User: My target is an antitoxin SocA-like Panacea domain-containing protein from Halobacteria.

Its sequence: MLKQTGLSEEELDRVKLVIKEFLVQSQRDELFETRIQKLIFYGEVYCVVHYSRRMTKAEYRPYMYGAFSRDVRYALNVMDDITEKNRIVNNNRTTAYSLDSKDNFVSDGLQRIISAICDKVNRESTEELAQFSKDSWLFEETEYDQPMDFEEFDRAITQNDGIKNKLERQLPEKIDGVESELYTIS

My starting minibinder: NDDDDGGGSGKGRPSTPEERARDERYKAAYIAEAKEKIAELADPANAAKRAEAERILRILEATPVFDPSGRAIFNFAVVPEDIKEIN

Co-folded model of the target and the binder:
């Protein structure tokens, strides 16, 4: 049964468009939800570090296997324009998502950001991306099942060049001129 | 395919004692949530939903947080939202 989201219709549509863009750029035939969750979280960290901005307004919380957003889960559950297939992996049923399209679904700057992320992490496992989220300041500073505070994250990296510089080394390079395509944090 | 699909299991990097303590607390909280959900779904009309919660609990209880070398075990067959979505 689907849960409500705290996002506006416009904010939810943004999440859906970001999901579709990751699906078309991922360099994979399909993505499991767990990888989609970690990819978008990675994109959120990228945008805060480089721009002090958000890719989406999705709320994230720390859970056992890393950061997770019920808003992303909700968007996946209500989308009717992507392909959803049941798969068996290691004797467990799970859901894979795909979109066979040559289109892009977001603005040019955001396309370039998502492309850079997908290129950077293409060879990383979902476990490695989950570990990235568990190693994050957001995860370490947030109690189990409490909302992660991206404004506090932005303040923390602004106050500590060592934290920011370490993250910049891990992430794709900043793409200039795209700030207007991102959400302000505050 | 294998551990980078996000639908199976894999391992992280070696963990610190603090990370292990945190992850054990998270597992315990998740087990408590699953047990509470199972109790909430006691009515026979909820048998299918209760069975799904029981499946999640069995996987959680059977999956060590760490392997013998101290690496985190990721079992993506049980995503955090699954128990919270049963109602």
């Amino acid at each position: 049964m689907l849960k409500q989201t705290g996002l506006s219709e416009e904010e939810l549509d943004r999440v859906k468009l970001v999901i579709k863009e990751f699906l078309v750029q991922s360099q994979r035939d399909e993505l499991f939800e767990t990888r989609i969750q970690k990819l978008i979280f990675y994109g959120e960290v990228y945008c805060v570090v480089h721009y002090s901005r958000r890719m989406t307004k999705a709320e994230y919380r720390p859970y056992m296997y890393g950061a997770f957003s019920r808003d992303v889960r909700y968007a996946l559950n209500v989308m009717d324009d992507i392909t959803e297939k049941n798969r068996i992996v290691n004797n467990n049923r799970t859901t894979a998502y795909s979109l066979d399209s040559k289109d892009n679904f977001v603005s040019d700057g955001l396309q370039r950001i998502i492309s850079a992320i997908c290129d950077k992490v293409n060879r990383e496992s979902t476990e490695e991306l989950a570990q990235f989220s568990k190693d994050s300041w957001l995860f370490e500073e947030t109690e189990y099942d409490q909302p992660m505070d991206f404004e506090e994250f932005d303040r923390a990296i602004t106050q500590n060049d060592g934290i920011k510089n370490k993250l910049e080394r891990q992430l794709p390079e900043k793409i200039d001129g795209v700030e207007s395509e991102l959400y302000t944090i505050s | 395919n294998d551990d980078d699909d996000g639908g199976g299991s894999g391992k992280g990097r070696p963990s610190t004692p603090e990370e292990r303590a945190r992850d054990e607390r998270y597992k315990a909280a998740y087990i408590a949530e699953a047990k509470e959900k199972i109790a909430e779904l006691a009515d026979p009309a909820n048998a299918a939903k209760r069975a799904e919660a029981e499946r999640i609990l069995r996987i959680l209880e059977a999956t060590p947080v760490f392997d013998p070398s101290g690496r985190a075990i990721f079992n993506f067959a049980v995503v955090p939202e699954d128990i919270k979505e049963i109602n």

What is the site like?

Advisor: The target presents a largely hydrophobic loop bearing Tyr63, Met64, Tyr65 and Phe68, a polar helix bearing Glu127, Gln131 and Lys134, and another loop with Tyr144 and Asp145. All structures and binding effects here are computed, not measured.

User: If we introduce D23A, Y30L, R55A and F76W, should we expect the binder to improve?

Advisor: No, expect a decline. Ala23 forfeits a salt bridge to target Lys134, while Leu30 and Ala55 make no lasting contact. Binder Phe76 sits among target Thr34, Tyr65, Thr126, Glu127 and Ala130, but Trp76, like Ala23, meets target Met64 in a different pose. No single change can be blamed, and the start remains the parent sequence.

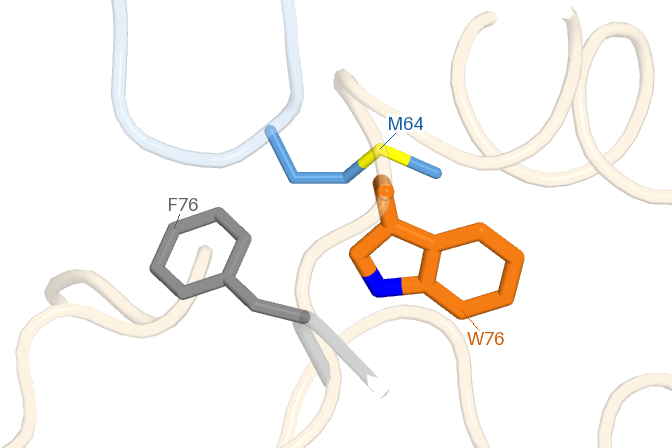
F76W near target Met64, with the old side chain gray, the new one orange and target residues blue. Only one of the repeated predictions is pictured each time, with dashes for its possible hydrogen bonds; the text follows the consensus of the predictions, so the two can differ.

User: Categorise G10Y: affinity-enhancing, affinity-reducing or affinity-neutral.

Advisor: Affinity-enhancing, by prediction. The binder's loop trades a backbone hydrogen bond to target Glu127 for a ring lying against target Glu128 and Gln131, which probably buries more surface. Binder Asp3 also gains a salt bridge to target Arg28, though Glu85 loses one to target Arg70. This mutant becomes the parent sequence.

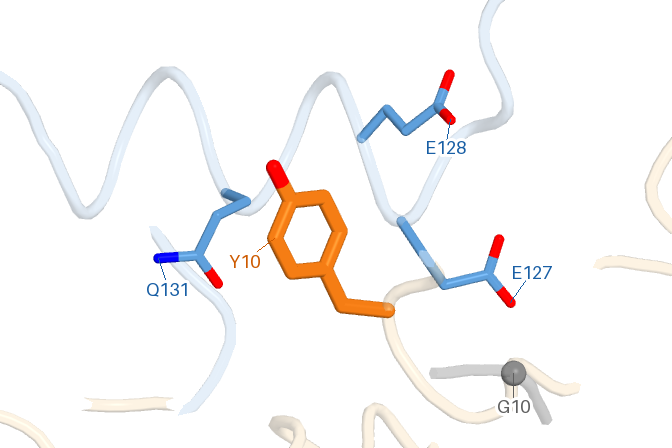
G10Y beside target Glu127, Glu128 and Gln131.

User: Does Y26H reduce the binder's affinity?

Advisor: No, predicted affinity seems steady. On the binder's first helix, the smaller ring loses target Pro62 and Tyr63 but keeps Met64, Phe139 and Tyr144, which apparently suffices. The parent sequence retains Tyr26.

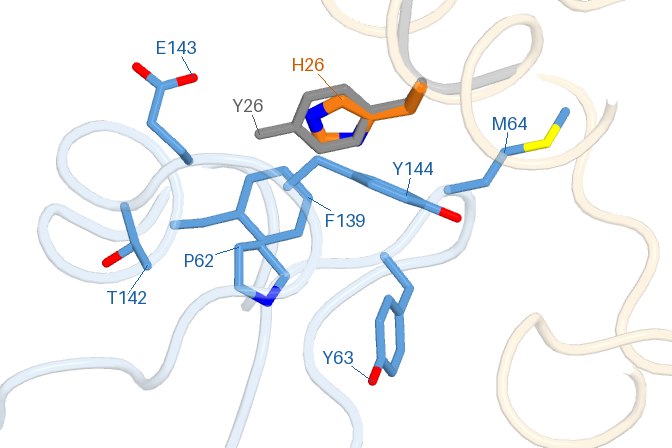
Y26H among target Pro62, Tyr63, Met64, Phe139 and Tyr144.

User: How would binding shift if the binder took on R22V?

Advisor: It is predicted to weaken greatly. Arg22, in the first helix, rests against target Phe139 and hydrogen-bonds to the backbone of target Lys134, despite their like charges. Valine's short side chain cannot make that bond, and it ends up by target Tyr144 and Asp145 as the pose moves. Arg22 stays, seemingly as an anchor.

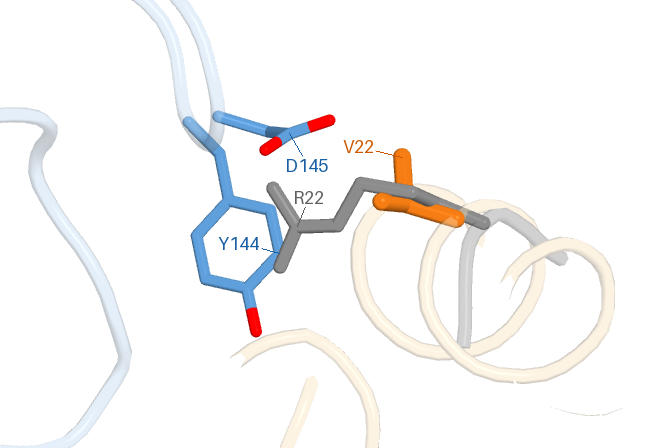
R22V with target Tyr144 and Asp145.

User: How would A72V change the interaction?

Advisor: It would weaken it, in the model. Either loop residue only grazes the target around Gln131, but binder Phe74 loses its contact there, and Val79 leaves target Phe68. The branched side chain may disturb the loop, so Ala72 stays.

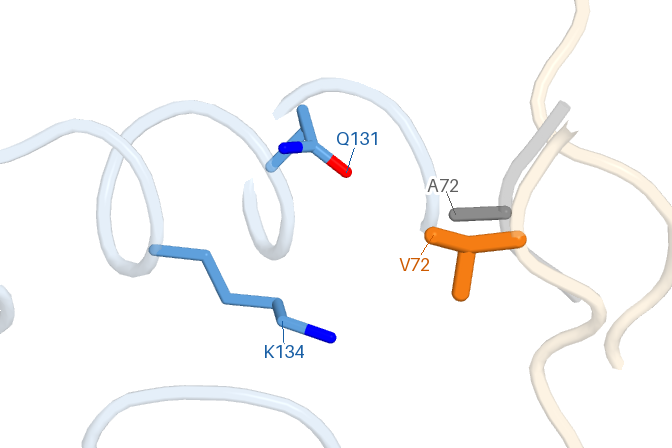
A72V near target Gln131 and Lys134.

User: Does V65I tend to improve or spoil binding?

Advisor: It is predicted to spoil it. Both loop residues just brush target Met64. Binder Tyr10 loses touch with target Gln131, but the local contacts offer no clear explanation. Val65 stays.

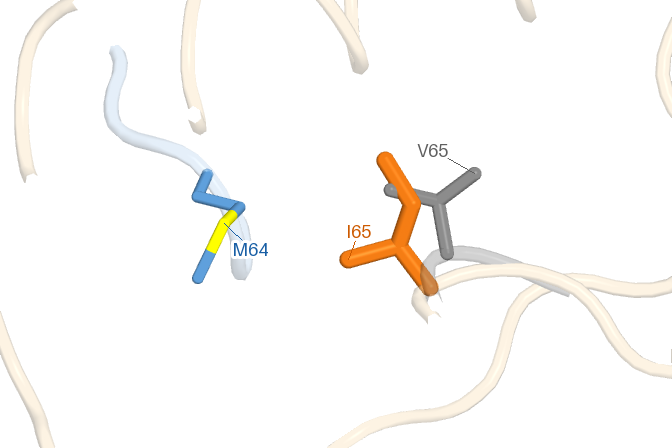
V65I next to target Met64.

User: Should we expect an improvement from Y10W?

Advisor: No, expect a decline. Tryptophan keeps target Glu128 and Gln131 and adds Glu127, but binder Gly8 loses its backbone hydrogen bond to that same glutamate. The larger ring may crowd its own loop. Tyr10 stays.

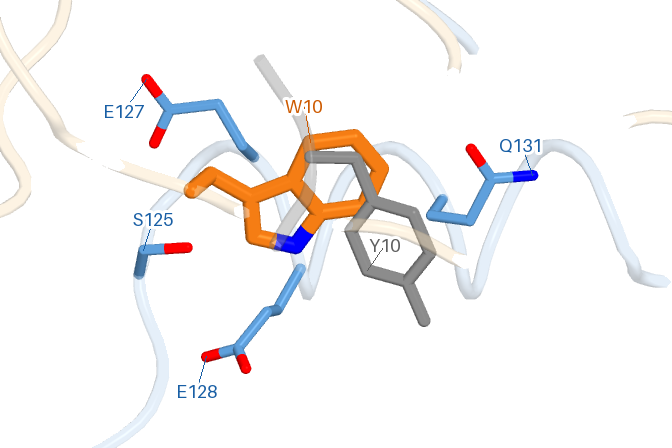
Y10W against target Glu127, Glu128 and Gln131.

User: How would you categorise F66A, F74N, F76L and K84R together?

Advisor: As affinity-enhancing, in the prediction. In the binder's long loop, Asn74 replaces a ring lying on the target's polar helix with hydrogen bonds to Gln131 and Lys134, plus a backbone one to Glu127. Leu76 keeps only target Tyr65, and position 66 has no stable contact either way. In the last helix, Arg84 preserves the salt bridge to target Asp145 and adds a hydrogen bond to target Tyr63.

The pose adjusts, bringing binder Ile59, Ala77 and Val78 onto target Asn92, Thr34 and Tyr65, respectively. Better polar pairing may explain the gain, though this mutant cannot apportion credit. All four changes enter the parent sequence.

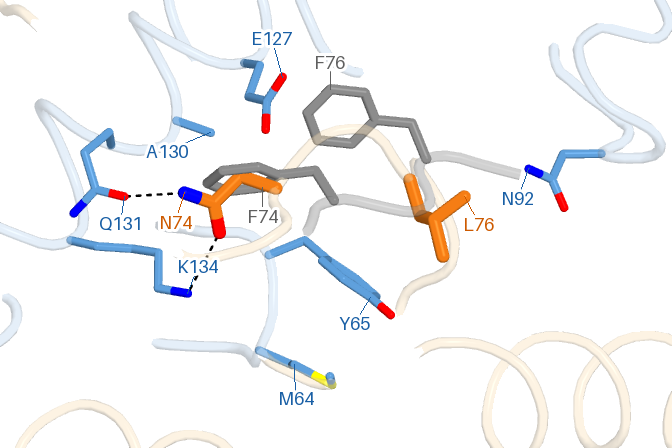
F74N and F76L with target Tyr65, Glu127, Gln131 and Lys134.

User: Does E81R reduce affinity?

Advisor: Yes, predicted affinity falls sharply. Glu81, in the binder's last helix, lies against target Tyr63 and Phe68, hydrogen-bonds to that tyrosine and pairs with target Arg70. Arginine holds none of these, and the pose moves, plausibly through charge repulsion. Glu81 stays.

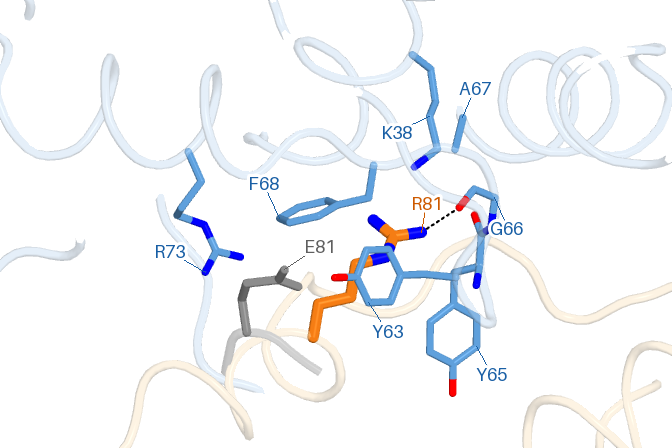
E81R with target Tyr63, Phe68 and Arg73.

User: How would binding shift with A72P?

Advisor: It is not expected to shift. Like alanine, proline only skims target Glu127 and Gln131, though it no longer brushes Lys134. The loop seems to tolerate its rigidity, but the parent sequence keeps Ala72.

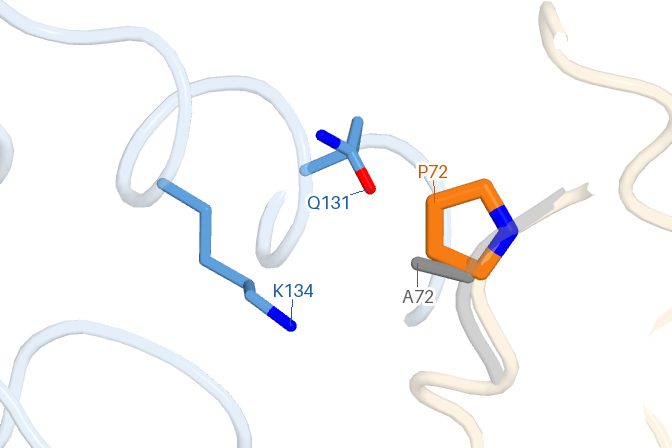
A72P near target Gln131 and Lys134.

User: How would N75F change the interaction?

Advisor: It would weaken it greatly, by prediction. Loop residue Asn75 lightly touches target Glu127, whereas phenylalanine settles on target Met64. The binder moves, and its Glu52 and Ile59 lose target Arg93 and Asn92. The ring may favor a poorer pose, and Asn75 stays.

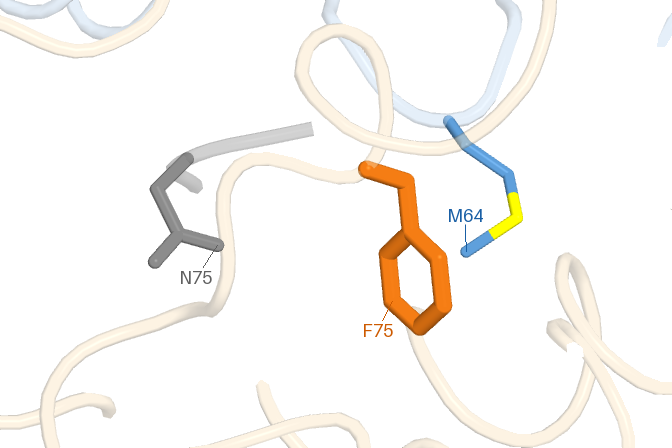
N75F beside target Met64.

User: Do G7A, L60F, L76M and E81K together improve or spoil binding?

Advisor: They are predicted to spoil it badly. Position 7 remains free of stable contacts, Phe60 trades a graze of target Tyr65 for Met64, and Met76 adds target Thr34 and Thr126 in a shifted pose. Lys81, however, loses the glutamate's hydrogen bond and salt bridge. That echoes E81R, although the charge reversal is not isolated here. None is kept.

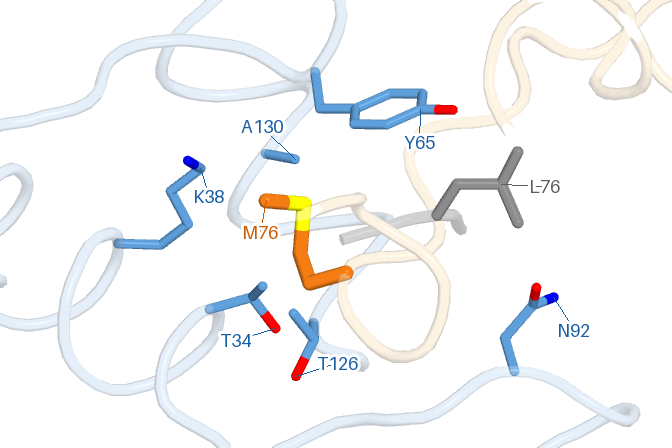
L76M among target Thr34, Tyr65 and Thr126.

User: If we introduce R84K, should we expect improvement?

Advisor: No, expect a large decline. Lysine still pairs with target Asp145 but loses the hydrogen bond to target Tyr63, and binder Ala77, Val78 and Val79 each lose a contact. Arginine's broad guanidinium group probably serves both partners at once. This reversal isolates one of the four earlier changes, showing that Arg84 matters in this parent sequence, where it stays.

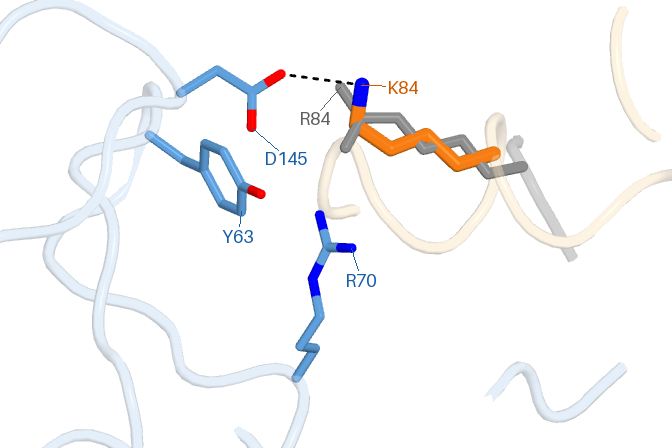
R84K with target Tyr63, Arg70 and Asp145.

User: Categorise the combination of G7Y, K27F, L76W and V79F.

Advisor: Affinity-reducing, as modelled. Tyr7 newly reaches target Phe32, Thr34, Val89 and Thr94. Phe27 adds target Tyr65, Trp76 adds target Thr34 and Thr126, and Phe79 swaps target Tyr63 for Thr34. Yet the pose moves, costing binder Asn74 its backbone hydrogen bond and Ala77 and Val78 their packing. The combined bulk may unseat the loop, and none is kept.

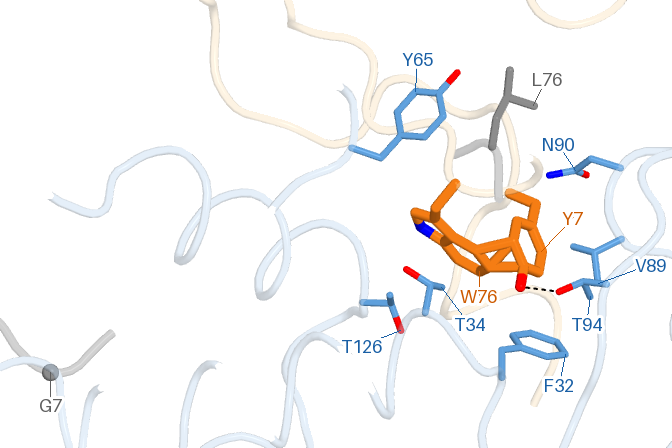
G7Y and L76W with target Phe32, Thr34, Tyr65, Thr94 and Thr126.

User: Does P80R reduce affinity?

Advisor: Yes, computed affinity drops steeply. Both residues touch target Tyr63, but the binder shifts, separating its Tyr26 from target Pro62 and its Glu52 from target Arg93. Proline probably sets the backbone shape where the last helix begins, and it stays.

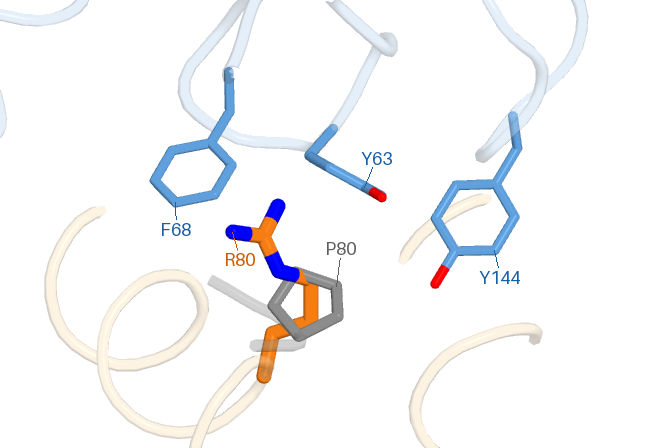
P80R near target Tyr63, Phe68 and Tyr144.

User: How would binding shift if the binder took on Y30Q?

Advisor: It is predicted to strengthen. In the parent sequence, Tyr30 on the first helix hardly reaches target Tyr144. Glutamine lies against that ring and hydrogen-bonds to the backbone of target Met64, whose contacts now include binder Asp23. A flexible amide seems to suit this spot, and the change is carried forward.

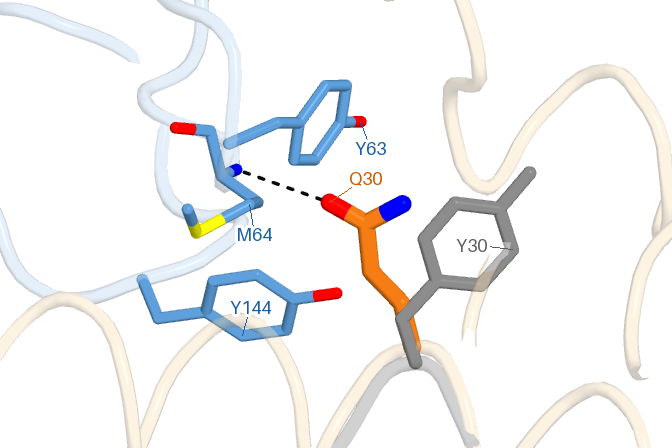
Y30Q with target Tyr63, Met64 and Tyr144.

User: How would V79P change the interaction?

Advisor: It would weaken it severely, in the model. Val79 nestles against target Tyr63 and Phe68, while proline merely grazes target Arg73. Binder Pro80 loses its packing and Glu81 its hydrogen bond with target Tyr63, suggesting that consecutive prolines distort the end of the loop. Val79 stays.

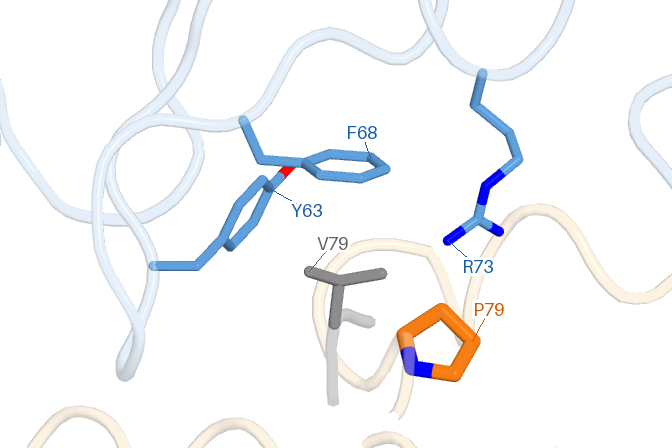
V79P with target Tyr63, Phe68 and Arg73.

User: Which design comes out best, and what does this target want?

Advisor: The best carries G10Y, Y30Q, F66A, F74N, F76L and K84R. It is predicted to bind far better than the start, with a confidently modelled interface.

Its sequence: NDDDDGGGSYKGRPSTPEERARDERYKAAQIAEAKEKIAELADPANAAKRAEAERILRILEATPVADPSGRAINNLAVVPEDIREIN

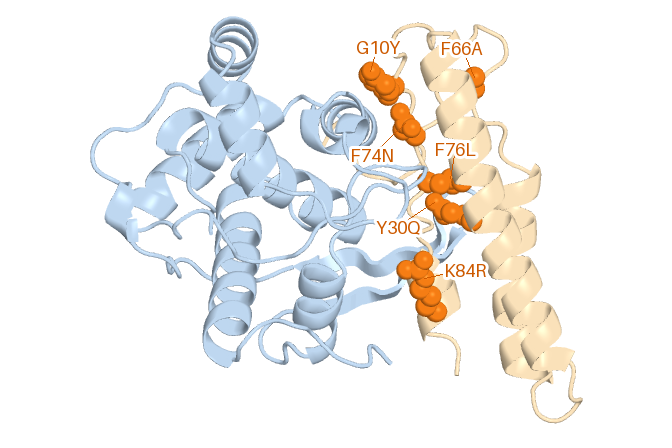
The final complex, with the target pale blue, the binder pale orange and side chains that differ from the start as orange spheres.

The predictions favor surrounding target Tyr63 with the binder's compact Val79, rigid Pro80, acidic Glu81 and an Arg84 that reaches target Asp145. On the first helix, they favor Arg22 and Gln30 for hydrogen bonds to the target backbone, with either tyrosine or histidine at 26. Against the target's polar helix, they prefer tyrosine at binder position 10 to glycine or tryptophan. Binder Asn74 supplies hydrogen bonds there too, though it and Leu76 are supported only as part of a group.

They argue against a positive charge at binder position 81, valine at 22, lysine at 84, proline at 79 and arginine at 80. Extra hydrophobic bulk also calls for caution: Ile65, Val72 and Phe75 each lower predicted binding, and a new contact often comes at the cost of established ones.